Biochemist: The target is a DUF1934 domain-containing protein from Paenibacillus: MSVWSPVKLQIHSVADGEKVNQQVVGEALRKGNALYIRYVEEEQLPGSEPIRNTVKITDHSVKLIRHGGVESEQTFEQGKRLPGFYRSPYSSFALSTDTKELSLSLSNLSGKISFSYDLYVFEEQSGQLSISIEIQEDQ

The starting nanobody, numbered sequentially along its chain, is: EVQLVESGGGLVQAGGSLRLSCVASGISIGLRTMAWYRQPPGNERDWVATIHGFLKEYADSVKGRFTVSRDNAKNTLYLQMNSLEPEDTATYYCWDGRSGIWGQGTLVTVSS

Predicted starting complex, target first:
Amino acid sequence: MSVWSPVKLQIHSVADGEKVNQQVVGEALRKGNALYIRYVEEEQLPGSEPIRNTVKITDHSVKLIRHGGVESEQTFEQGKRLPGFYRSPYSSFALSTDTKELSLSLSNLSGKISFSYDLYVFEEQSGQLSISIEIQEDQ
Amino acid sequence: EVQLVESGGGLVQAGGSLRLSCVASGISIGLRTMAWYRQPPGNERDWVATIHGFLKEYADSVKGRFTVSRDNAKNTLYLQMNSLEPEDTATYYCWDGRSGIWGQGTLVTVSS
Repeated sequence: MSVWSPVKLQIHSVADGEKVNQQVVGEALRKGNALYIRYVEEEQLPGSEPIRNTVKITDHSVKLIRHGGVESEQTFEQGKRLPGFYRSPYSSFALSTDTKELSLSLSNLSGKISFSYDLYVFEEQSGQLSISIEIQEDQ
Repeated sequence: EVQLVESGGGLVQAGGSLRLSCVASGISIGLRTMAWYRQPPGNERDWVATIHGFLKEYADSVKGRFTVSRDNAKNTLYLQMNSLEPEDTATYYCWDGRSGIWGQGTLVTVSS
């Protein structure tokens, strides 16, 4: 019954003053109380398989899940510092993300999510990031 | 057009240090996945280090001795090489993970 539908994604990231923009095609699915977005990262780690991203969006939470070239999970909930991880064939990092703001404006398979956070790697603050994802159902 | 230009190679005695630079043009290096590779004389190109966002990874042979970093204001990727050994002798290449483009390389020779 559930079918993944094509979407266009505009991903805007700002990290320590540096801006990165990506336009990728992916797929979206509503299942239960969540919207799922998936896409393949354009960047490739040396000697690794492509990295497949899944973004799980609920009413108050965003979770970034990576599989393939790396295994990773990061969870974002406004006002909370939540644990995560990043594992590659070479290294394993304990992460946590202290989410400062989280904004969700979604209708069906389209809309915009935005969140900003401090990233910690092994309990040391390593950076500050803002990410927005505009999701447009592809007809 | 993406271009990567390495510099900073040269002749150094074992135990010494060098810092390699990779100046990028046509892109902003920002949080991009970038890497250093090296090709020893008569051998294949080997992975040395990767920077992915704020995460840094190293080949076992260089862990604790080499450090990858970047300076976004100068659009430059660095490789700080300490405690150099003769087996570190190689041409060192910068690599961009999005475009797949390589620099032309910079030669490092470590004498005993």

All structures and binding effects here come from computation rather than measurement.

What does p.Thr33Ser + p.Leu55Tyr do?

Structural biologist: In CDR1, Thr33 hydrogen-bonds to the target's Glu43 and touches Leu45. In CDR2, Leu55 rests against the target's Tyr86, Phe93 and Val121. The variant is predicted to bind worse than the starting design, with no reliable pose. Tyrosine may crowd that hydrophobic patch, or serine's missing methyl may matter; the two cannot be separated.

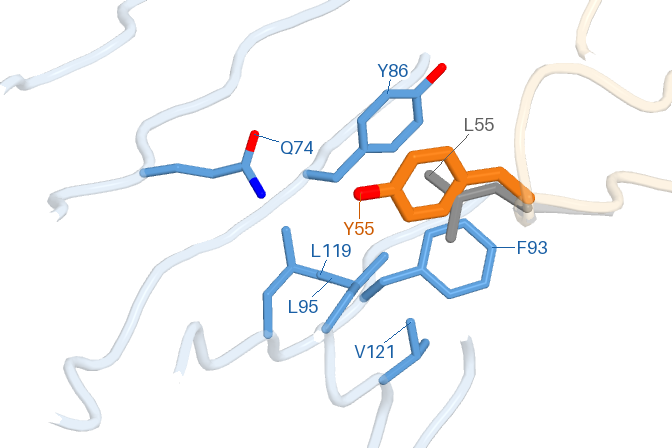
The p.Leu55Tyr change near target Tyr86, Phe93 and Val121, with the old side chain gray, the new one orange and target residues blue. Here and below, any dashes link polar atoms that lie close in one sampled model; the text goes by what most predictions agree on, which may be fewer bonds.

Biochemist: How about p.Arg32Val + p.Gly97Ala?

Structural biologist: Arg32 in CDR1 only grazes the target's Glu43, while Gly97 in CDR3 forms a backbone-to-backbone hydrogen bond with target Gln44. This pair outperforms the start in silico and becomes the best design so far. Ala97 keeps that bond and adds packing against Glu43, which Val32 still just brushes. Binder Leu31 also gains target Ser13 and Val20, and binder Trp102 reaches target Pro46. Alanine may steady the loop, but either change could be responsible.

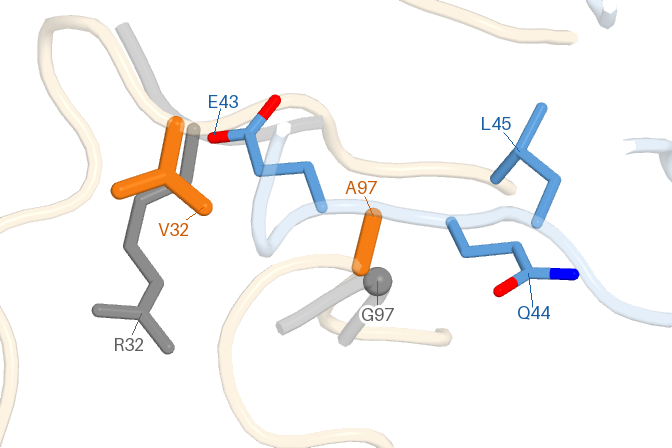
The p.Arg32Val + p.Gly97Ala changes, with target Glu43, Gln44 and Leu45.

Biochemist: Building on that, what about p.Ser28Glu?

Structural biologist: Ser28, in CDR1, makes marginal contact with the target's Glu18. Predicted binding is about level with the best design so far, so serine stays. The glutamate puts a negative charge near Glu18, but this peripheral position probably leaves room to accommodate it.

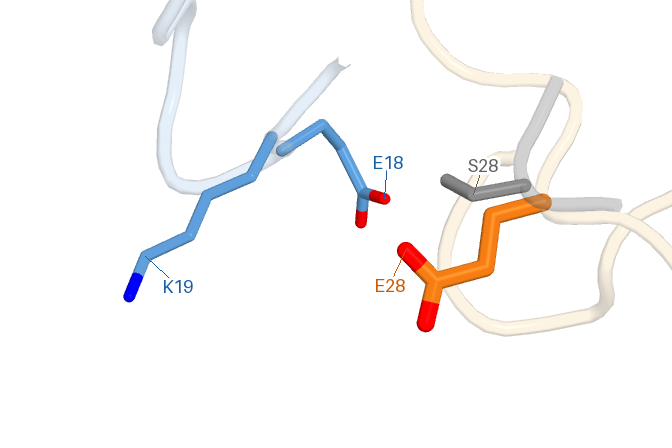
The p.Ser28Glu change beside target Glu18 and Lys19.

Biochemist: And p.Phe54Asn?

Structural biologist: Phe54 in CDR2 lies across the target's Ala15, Asp16, Leu119, Ser126, Gly127 and Leu129. The replacement underperforms in silico and is dropped. Asparagine hydrogen-bonds to the backbone of Ser126 but packs against that residue alone. A small polar group seems a poor trade for a ring covering a broad, partly hydrophobic surface.

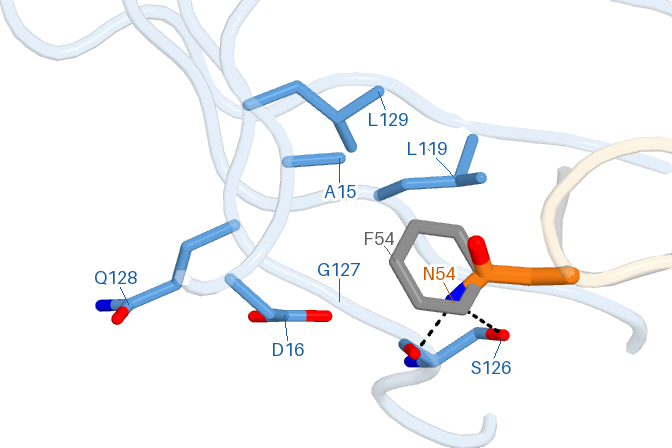
The p.Phe54Asn change among target Asp16, Leu119, Ser126 and Leu129.

Biochemist: What happens with p.His52Arg + p.Ala97Gly?

Structural biologist: His52 in CDR2 leans on the target's Tyr86, and Ala97 holds target Glu43 and Gln44. The pair is predicted to bind about as well as the best design so far, which stands. Arg52 hydrogen-bonds to Tyr86 and forms a salt bridge with target Glu41, whereas Gly97 loses the backbone bond and only skims Glu42 through Gln44. A gain and a loss may be cancelling.

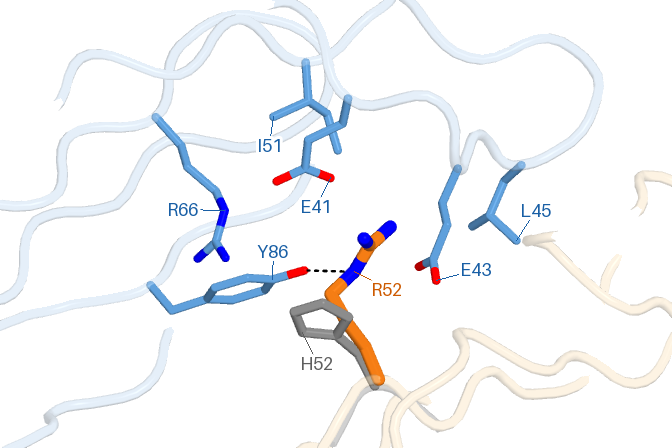
The p.His52Arg change near target Glu41, Glu43 and Tyr86.

Biochemist: How does p.Leu55Lys fare?

Structural biologist: It replaces the leucine nestled against the target's Tyr86, Phe93 and Val121. The variant is predicted to bind far worse, so leucine remains. No dependable pose emerges, but burying a charge among those side chains would probably be costly.

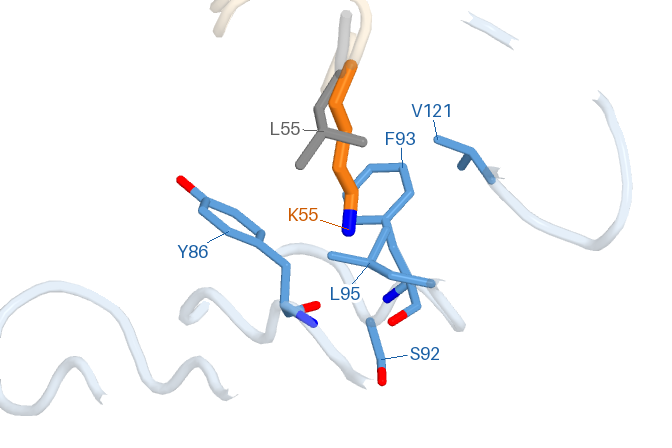
The p.Leu55Lys change, overlaid on the earlier design's pose, with target Tyr86, Phe93 and Val121.

Biochemist: What about p.Thr33Val + p.Phe54Tyr?

Structural biologist: Thr33 supplies hydrogen bonds to the target's Glu43, and Phe54 covers the surface around target Leu119 and Leu129. In silico, the combination underperforms and is set aside. Val33 still touches target Leu45 but loses the Glu43 bonds. Tyr54 keeps most of the ring's contacts and hydrogen-bonds to target Asp16, while binder His52 bonds to target Tyr86. Losing threonine's hydroxyl is a plausible cause, though tyrosine could contribute.

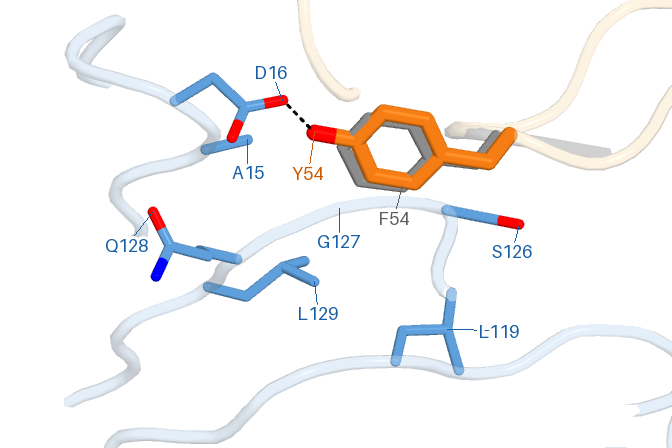
The p.Phe54Tyr change with target Asp16, Leu119, Ser126 and Leu129.

Biochemist: And p.Ser28Tyr + p.Arg98Leu?

Structural biologist: Ser28 is at the fringe, by the target's Glu18. Arg98 in CDR3 forms a salt bridge with target Glu42 and contacts Gln22 and Glu43. Together the changes are predicted to bind worse, and neither is kept. Tyr28 merely brushes target Lys19 and Val20. Leu98 lies against Glu42 and Glu43, and binder Ala97 gains target Leu45. Removing a positive charge beside those glutamates is the likelier problem, although it is not isolated.

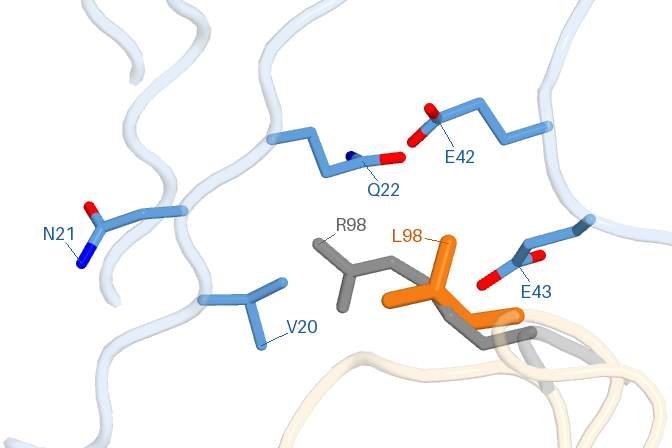
The p.Arg98Leu change near target Gln22, Glu42 and Glu43.

Biochemist: What comes of p.Gly30Glu?

Structural biologist: Gly30 in CDR1 makes only glancing contact with the target's Glu18. This variant underperforms by a wide margin in silico, so glycine stays. The new glutamate presses against Glu18, suggesting repulsion at closer quarters than at binder position 28. The loop may also need glycine's flexibility.

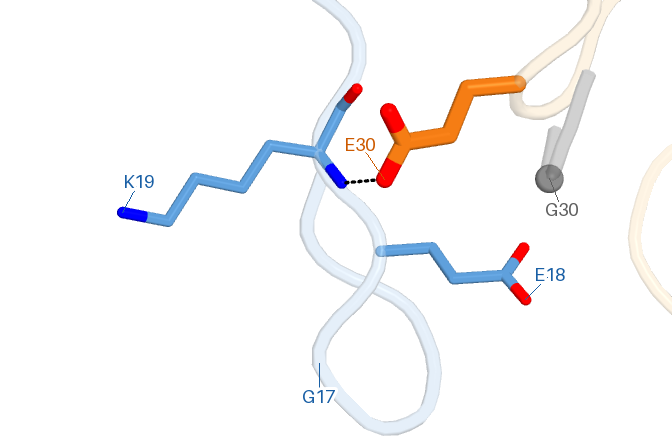
The p.Gly30Glu change beside target Gly17, Glu18 and Lys19.

Biochemist: How about p.Gly30Asp + p.Leu55Val?

Structural biologist: Gly30 borders the target's Glu18, and Leu55 fills the patch formed by target Tyr86, Phe93 and Val121. The pair is predicted to bind much worse and is discarded. Without a trustworthy pose, I can only suggest that aspartate repeats the charge conflict, that valine is too short for the patch, or both.

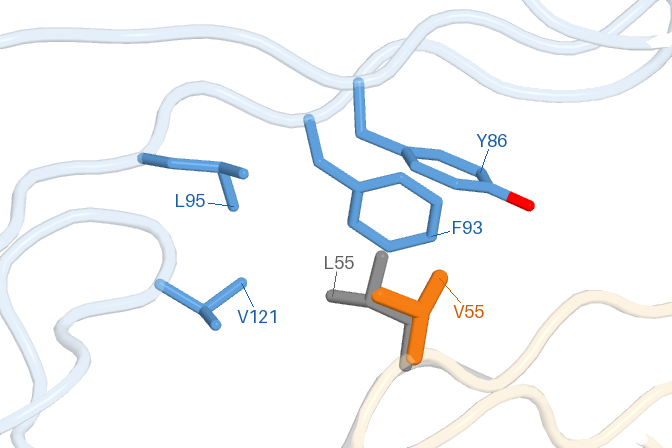
The p.Leu55Val change, overlaid on the earlier design's pose, with target Tyr86, Phe93 and Val121.

Biochemist: What does p.His52Arg do alone?

Structural biologist: Again it replaces the histidine resting on the target's Tyr86, this time with Ala97 in place. It outperforms the best design so far in silico and takes over. Arg52 packs against Tyr86 and hydrogen-bonds to it, though the Glu41 salt bridge does not appear. Elsewhere, binder Leu31 gains target Glu18, Ala97 gains target Leu45, and framework Tyr37 bonds to the backbone of target Pro46. Arginine's reach and charge may suit this acidic neighborhood. Since the same change with Gly97 brings no gain, alanine appears to be helping too.

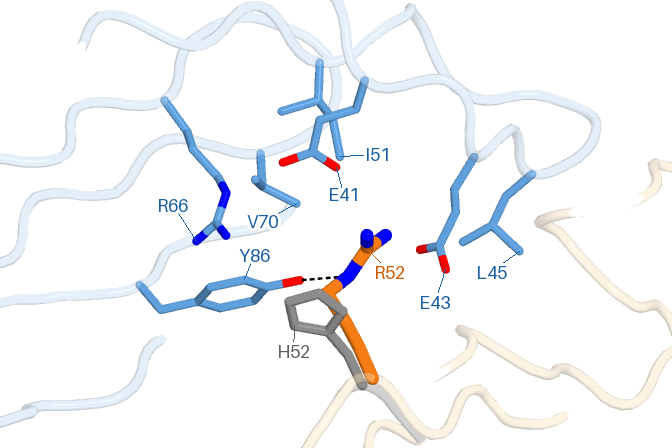
The p.His52Arg change with target Glu41, Glu43, Leu45 and Tyr86.

Biochemist: And p.Leu55Arg on that background?

Structural biologist: Leu55 still sits against the target's Tyr86, Phe93 and Val121. With arginine there, the nanobody is predicted to bind far worse and has no well-defined pose, so the change is dropped. As with lysine, a long, charged side chain seems ill suited to this hydrophobic patch.

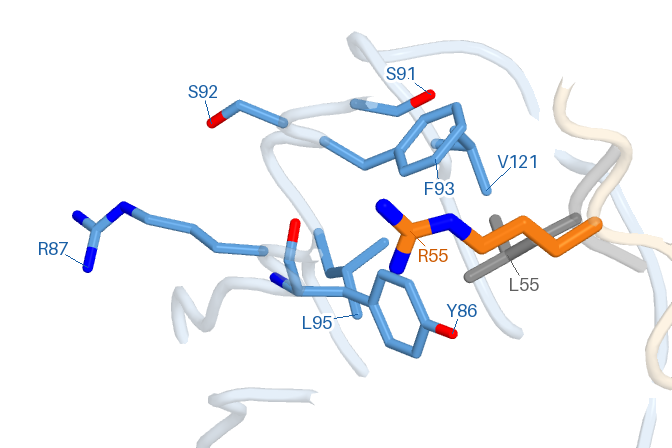
The p.Leu55Arg change, overlaid on the earlier design's pose, with target Tyr86, Phe93 and Val121.

Biochemist: What about p.Gly100Lys?

Structural biologist: Gly100 in CDR3 has no consistent contact with the target. The variant is predicted to bind better and becomes the best design so far. Lys100 hydrogen-bonds to the backbone of target Glu42, and its charge probably complements that glutamate-rich loop. The gain comes despite binder Thr33 and Ala97 losing target Leu45, and binder Tyr37 losing its bond to target Pro46.

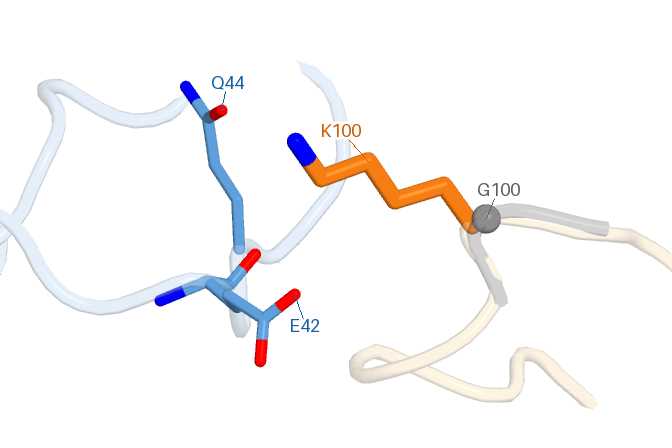
The p.Gly100Lys change near target Glu42 and Gln44.

Biochemist: How does p.Arg98Lys compare?

Structural biologist: In this design, Arg98 hydrogen-bonds to the backbone of the target's Asn21 and lies against Glu43. Predicted binding is essentially unchanged, and arginine is retained. Lysine preserves the Asn21 bond and the positive charge, which seem to matter more than the lost Glu43 packing.

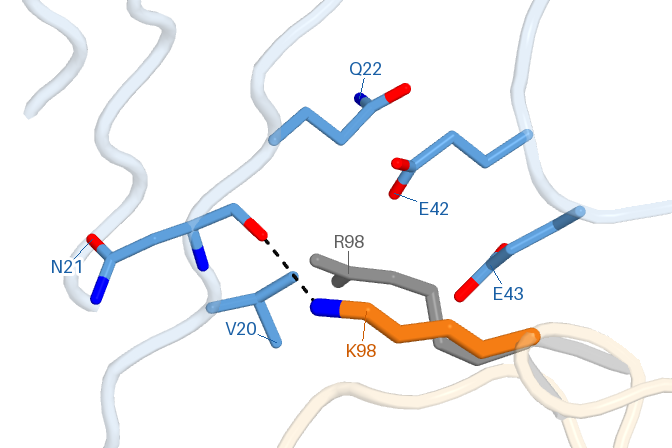
The p.Arg98Lys change with target Asn21, Glu42 and Glu43.

Biochemist: And p.Ala97Asn?

Structural biologist: Ala97 fits against the target's Glu43 and Gln44, pairing backbones with the latter. Asparagine underperforms heavily in silico, so alanine stays. Asn97 still contacts and hydrogen-bonds to Gln44, but the backbone pairing disappears. Binder Thr33 trades its Glu43 bonds for bonding to Gln44, Lys100 bonds to the Glu43 backbone, and Leu31 loses target Glu18. The larger side chain apparently disrupts a close fit, and the new bonds do not compensate.

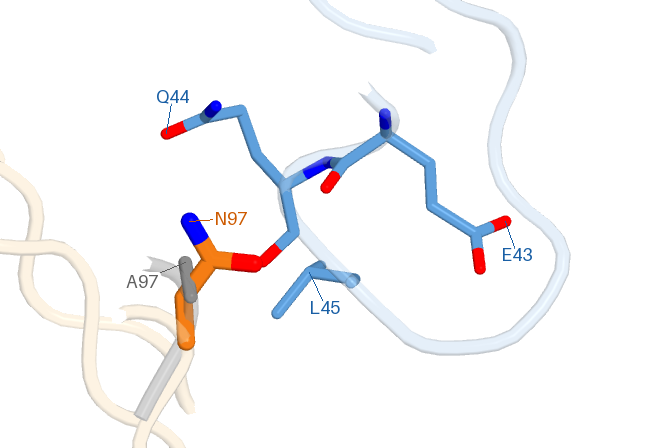
The p.Ala97Asn change beside target Glu43, Gln44 and Leu45.

Biochemist: What happens with p.Lys100Glu?

Structural biologist: Lys100 reaches the backbone of the target's Glu42. Reversing its charge gives a variant that is predicted to bind worse, so lysine is kept. Glu100 loses that hydrogen bond and settles against target Gln44, while binder Thr33 regains target Leu45. Glutamate cannot donate the same bond, and the acidic loop probably repels it.

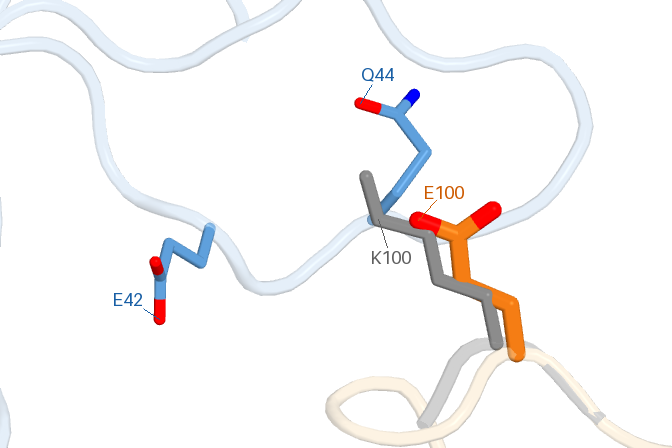
The p.Lys100Glu change near target Glu42 and Gln44.

Biochemist: Which design comes out best overall?

Structural biologist: The one carrying p.Arg32Val + p.His52Arg + p.Gly97Ala + p.Gly100Lys. It is predicted to bind far better than the start, with a confidently modelled interface. Its sequence is: EVQLVESGGGLVQAGGSLRLSCVASGISIGLVTMAWYRQPPGNERDWVATIRGFLKEYADSVKGRFTVSRDNAKNTLYLQMNSLEPEDTATYYCWDARSKIWGQGTLVTVSS

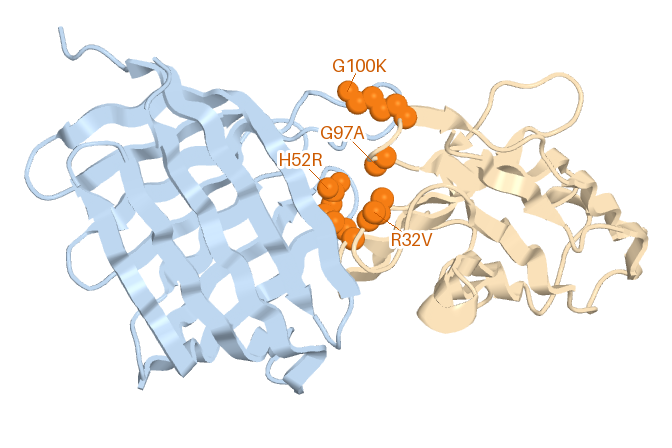
The whole final complex, with the target pale blue, the binder pale orange and side chains that differ from the start as orange spheres.

Biochemist: So what does this target want from a binder?

Structural biologist: The predictions favor hydrophobic coverage from CDR2: an aromatic ring at binder position 54, over target Leu119 and Leu129, and leucine at 55, against target Tyr86, Phe93 and Val121. Next to that patch, they favor arginine at binder position 52, bonded to Tyr86.

Along the target's acidic loop, from Glu41 to Pro46, they favor positive charge at binder positions 98 and 100, a compact alanine at 97 pairing backbones with Gln44, and probably threonine at 33 for its bonds to Glu43.

Other binder residues support the modelled interface but are never varied. Leu31 lies across the target strands bearing Ser13 and Val20, Glu57 hydrogen-bonds to target Ser88 and Ser91, and Tyr37, Trp95 and Trp102 gather around target Pro46.

On the binder, the predictions argue against charge at 55, a small polar residue at 54, asparagine's extra bulk at 97, and acidic side chains at 30 or 100, where the target already presents glutamates.